Shaping a minibinder against an archaeal DUF3194 domain-containing protein

The target was an archaeal DUF3194 domain-containing protein: MDDLNLLLELSTLENVAEAWKIVGEWQFVIETNNGPRKVRIKVLMDENGRYMAYPDIYIDGYIPIHLYDSVEEAVKVTLALVIGNLMKKSNPVIKPYEDY

The starting binder had 94 residues: SKEEKERYDRNMFKAFQALGVLLGDPDISEEHAEEIAEFLFELAEEFPKELAEKVLRYLKDFYEWNEENMSELKKELVKRIMKKVEEVIEEKSQ

Predicted structure:
């Protein structure tokens, strides 16, 4: 049974609202205005072979969560948006994304 | 302090490059390239003159080296960002 067929089957179980496979997780140390900061980015795949990515933090209330056609795009864009938002202000308010 | 300002400018230039390189990356869809470009516009508005000048030189070199491999939309996005950076330099020169 391939991953997409398994995901489809699991997503149709009663009380399962969504099913995603975690297909990658990266950890970065990003140089910021307030020193180095550790950030993780997780990439998930749905039953249609589409990818979602998100970081482990909010930055000034923003979290870049989008749907992508590839793992490479997912991690590259999410990392870039995290970096950009961390550098947008000299003292951003950073909070953990509790649903990471 | 002067050290904090220099660190900020250095890190901002690196951040701009990290987002900017994606505009020439074939892995990046045009939808997300537009989002990145909008974010680069926001960053550029706050640049001091010296940083904006450094960024403009980077963008011109980047465009020259990558234009053969960019879609027409991505090329237009880079040109618009360069024009925005030129406007910021002019505003900060007055």

The site centred on a target helix, with hydrophobic V77, A80, L81, I83 and M87 lying between charged E72, E73 and K76 at one end and K88 at the other. A strand and loops flanked it. The binder met this surface with its first two helices and the loop joining them. All structures and outcomes here were computed, and none was checked by experiment.

We began with L19A, in the binder's first helix, where leucine rested on the target's A80. The predicted interface was worse than that of the starting design, our running best. Alanine only grazed A80, probably leaving the hydrophobic centre underfilled.

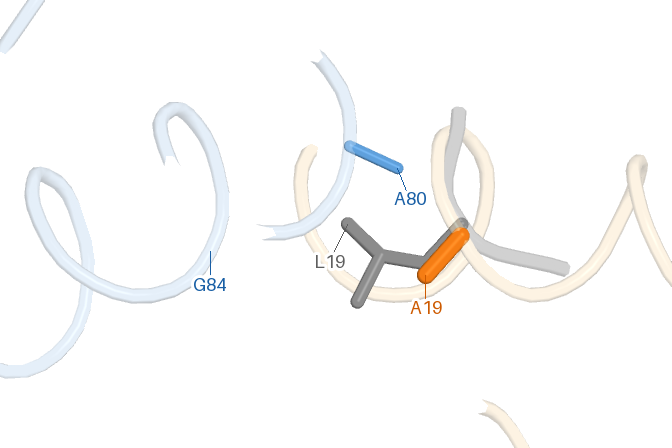
L19A beside target A80 and G84, with the old side chain gray, the new one orange and target residues blue. Each close-up shows one of several predicted models, with close polar atoms joined by dashes; some don't hold up in repeat predictions, and the text doesn't count them.

L43F changed a second-helix leucine that lay against the target's K88. It likely won on binding, and became the running best. Phenylalanine kept that contact, perhaps offering the lysine's carbon chain a broader surface. The binder's Y8 also gained a hydrogen bond to the target's K88 backbone and contacts with K89 and S90.

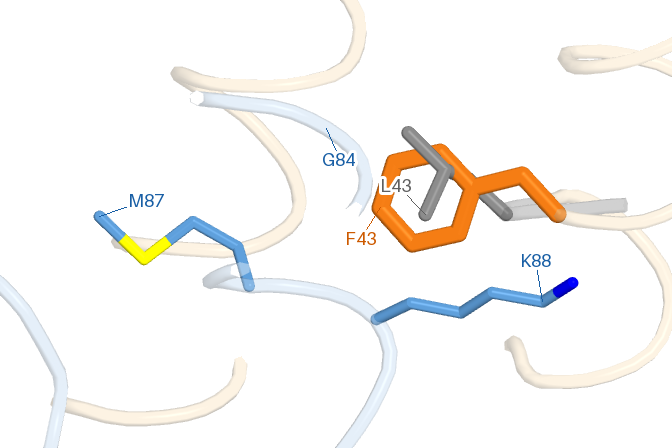
L43F with target G84, M87 and K88.

N11R replaced a first-helix asparagine that hydrogen-bonded to the target's N33 and touched M87. Binding was expected to weaken. Arginine bonded to the backbone of target T32 instead, suggesting that the short amide's bond to N33 suited this spot better.

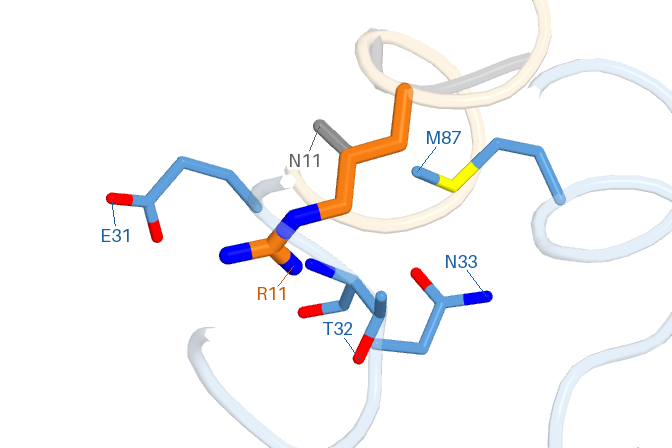
N11R with target E31, T32, N33 and M87.

L22I reshaped a first-helix leucine touching the target's K76 and V77. With it installed, the binder was predicted to be inferior. Isoleucine traded V77 for A80, and the helix lost contact with target L81 and I83. Branching nearer the backbone may have shifted its seating.

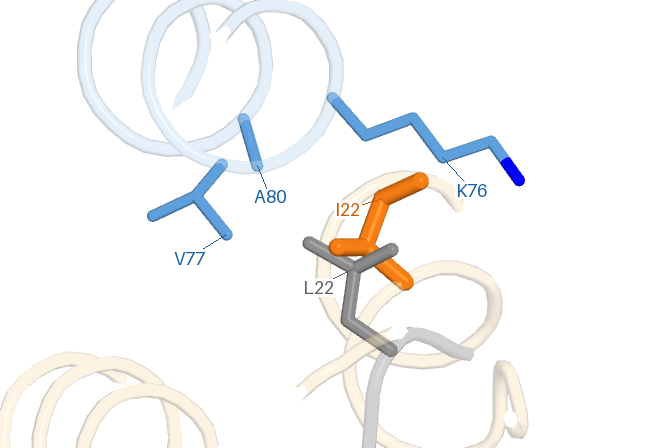
L22I with target K76, V77 and A80.

H32L removed a second-helix histidine that touched the target's H66, Y68 and E73 and hydrogen-bonded to the L67 backbone. The predicted interface was far worse, and the binder could not be placed reliably. Leucine's side chain cannot hydrogen-bond, so an anchor to the strand was probably lost.

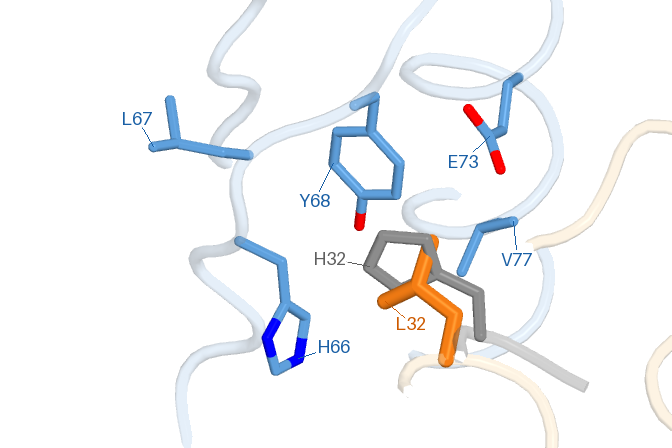
H32L with target H66, L67, Y68, E73 and V77.

D27E lengthened a loop aspartate that formed a salt bridge with the target's K76 but sat near the negative E72. Against the running best, it likely tied on binding, and was not kept. Glutamate gave up the bridge and leaned on E72, still like charge against like. The new contact may have offset the loss.

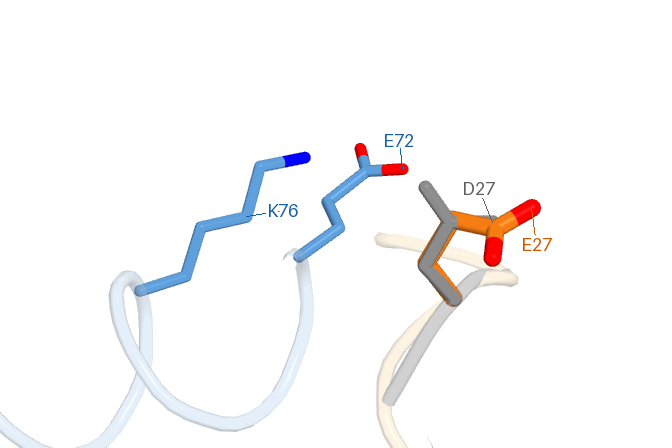
D27E with target E72 and K76.

E46Y replaced a second-helix glutamate that just brushed the target's K88. Binding was predicted to weaken. Tyrosine made fuller contact with K88, but that perhaps failed to repay the loss of a negative charge near the lysine.

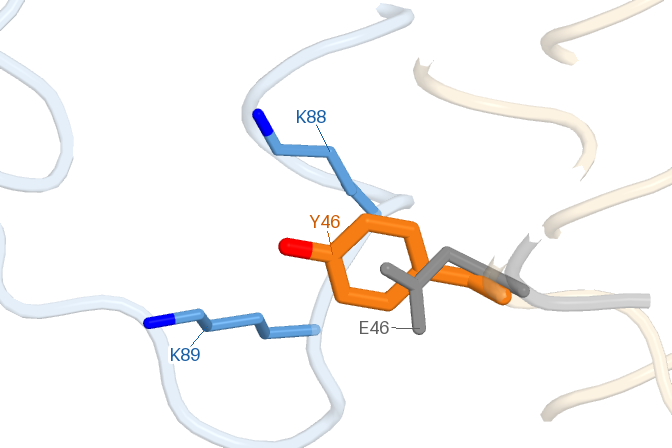
E46Y with target K88 and K89.

The next design combined A18L, I36V and F43L. In the first helix, A18 touched target I83; in the second, I36 grazed target V77 and F43 lay on K88. The binder was predicted to be far inferior. Both leucines kept their partners, valine had no steady one, and the binder's Y8 lost what it had gained with L43F. Undoing that mutation plausibly contributed, though the effects could not be separated.

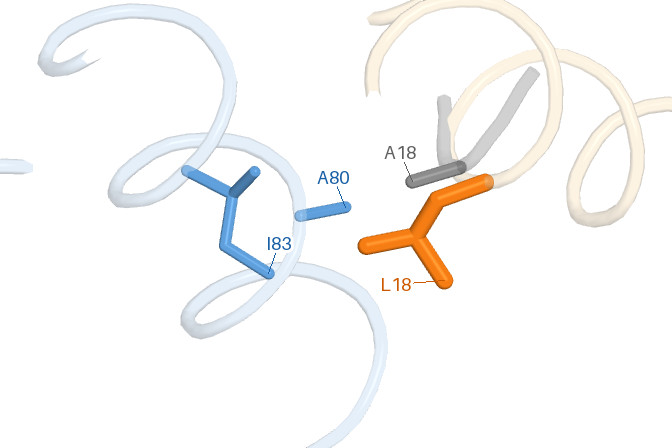
A18L with target A80 and I83.

A15F enlarged a first-helix alanine nestled against the target's I83 and M87. The modelled interface was far worse, with no dependable binding arrangement. There was probably no room for a ring.

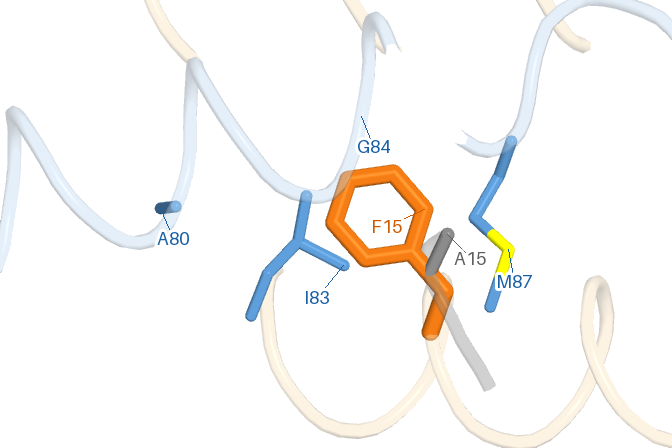
A15F with target A80, I83, G84 and M87.

I28M changed a loop isoleucine resting on the target's E73 and V77. Against the running best, it likely lost heavily on binding. The binder's position became uncertain, perhaps because flexible methionine could not brace the loop as the branched isoleucine had.

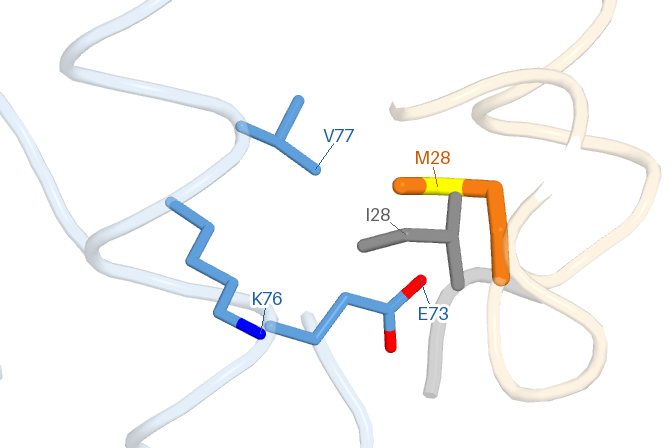
I28M with target E73, K76 and V77.

I36L altered the second-helix isoleucine that scarcely reached the target's V77. Binding was expected to weaken. Leucine touched both V77 and L81, but the binder's L19 lost target L81 and its A15 lost target I83. It may have gained its contacts at the first helix's expense.

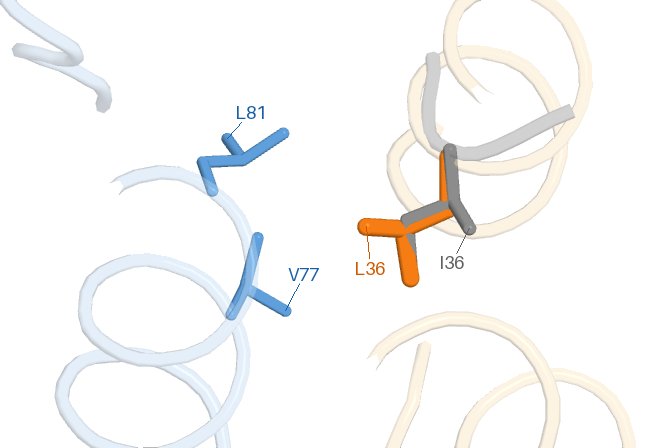
I36L with target V77 and L81.

F39R, E46K and N69K came together. The binder's second-helix F39 covered target G84, N85 and K88, its E46 brushed K88, and its loop residue N69 had no regular partner. This binder was predicted to be far inferior, and found no convincing placement. Positive charges near K88 and the missing ring were both plausible causes.

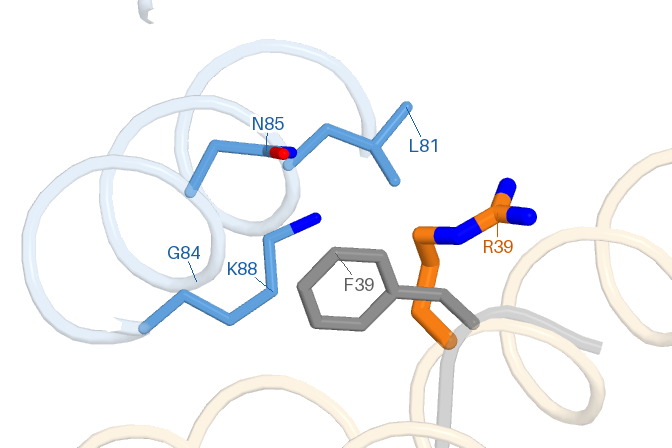
F39R with target L81, G84, N85 and K88.

L22Y revisited the leucine beside the target's K76 and V77. The predicted interface was far worse than that of the running best, leaving the complex ill-defined. Taken with L22I, this suggested a space particular about both size and shape.

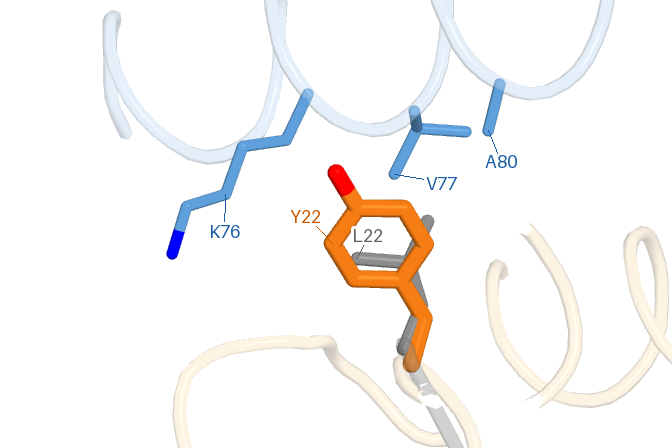
L22Y with target K76, V77 and A80.

M12Q replaced a first-helix methionine that only skimmed the target's M87. It likely won on binding, and joined L43F in the running best. Glutamine made only faint contact with target M87 and K88, so the contacts did not explain the gain.

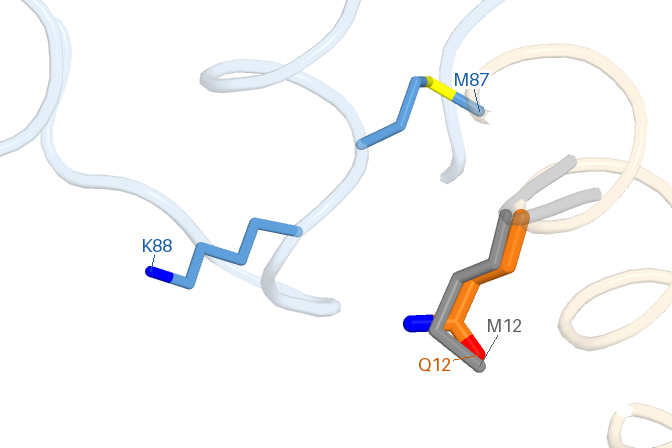
M12Q with target M87 and K88.

Y8E changed the first-helix tyrosine that touched the target's N33, K89 and S90 and bonded to the K88 backbone. Binding was predicted to strengthen, and the mutation was kept. Glutamate still touched N33 and now hydrogen-bonded to S90, while the binder's Q12 gained a bond to the target's M87 backbone. A negative charge may also have suited the nearby target lysines.

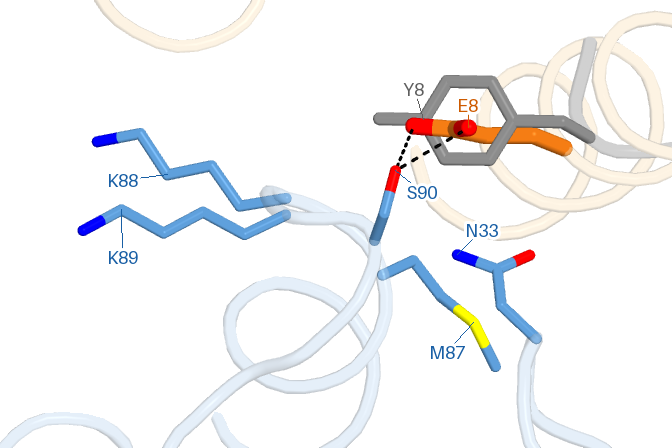
Y8E with target N33, M87, K88, K89 and S90.

E8R, Q12R and L22R were applied together. The binder's E8 had bonded to target S90, Q12 to the backbone of target M87 and K88, and L22 had touched target K76. The result was predicted to be a far inferior binder, with no trustworthy docking position. Long, positive side chains near target lysines probably brought repulsion or crowding, though no single mutation could be blamed.

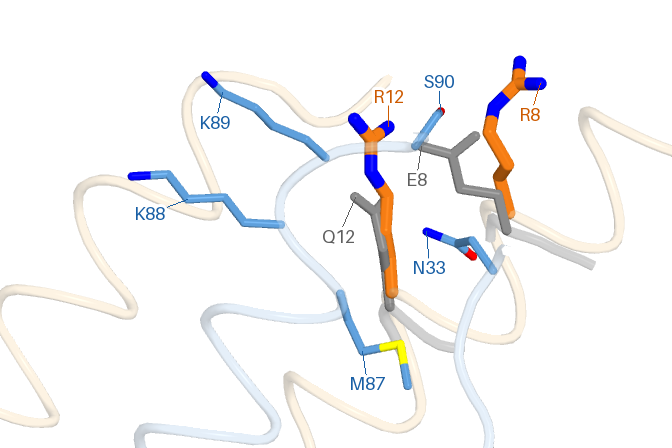
E8R and Q12R with target N33, M87, K88, K89 and S90.

Another design combined K5R, D27V and I36V. The binder's first-helix K5 had no steady contact, D27 paired with target K76 near E72, and I36 grazed target V77. The predicted interface was better, making this the running best. R5 stayed unengaged and V36 marginal, while V27 settled against target E72 and E73, and the binder's F39 reached target L81. Relieving repulsion from E72 may have outweighed the lost salt bridge, but none of these mutations was tried alone.

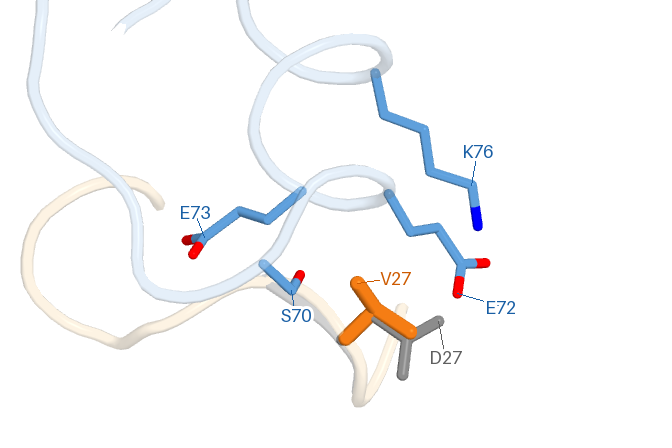
D27V with target S70, E72, E73 and K76.

That design was the best overall. It carried K5R, Y8E, M12Q, D27V, I36V and L43F, and was predicted to bind far better than the start, with a confidently modelled interface.

Its sequence was: SKEEREREDRNQFKAFQALGVLLGDPVISEEHAEEVAEFLFEFAEEFPKELAEKVLRYLKDFYEWNEENMSELKKELVKRIMKKVEEVIEEKSQ

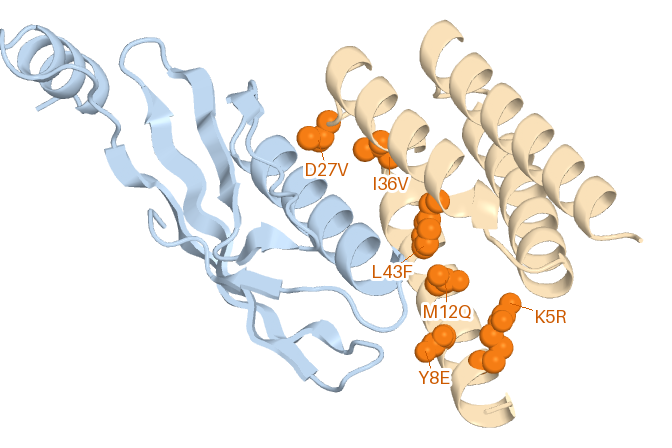
The final complex, with the target pale blue, the binder pale orange and side chains that differ from the start as orange spheres.

So what did this target want? Along its helix, the predictions favored closely fitted hydrophobic residues on the binder: a small A15, leucines at 19 and 22, and a branched I28, with aromatic F39 and F43 against the target's K88.

Around that core, they favored polar binder residues with hydrogen-bond partners: E8 with target S90, N11 with N33, Q12 with the M87 and K88 backbone, and H32 with the L67 backbone. The binder's D25, S29 and E35 held target K76, E73 and H66 respectively, though they were never varied. Beside the target's acidic E72, the best design had a neutral valine at 27.

The predictions disfavored bulk at binder positions 15 and 22, shrinking L19, swapping H32 for leucine, and combinations that set positive charges near the target's lysines. Even added contact, as with leucine at 36 or tyrosine at 46, was no guarantee of better predicted binding.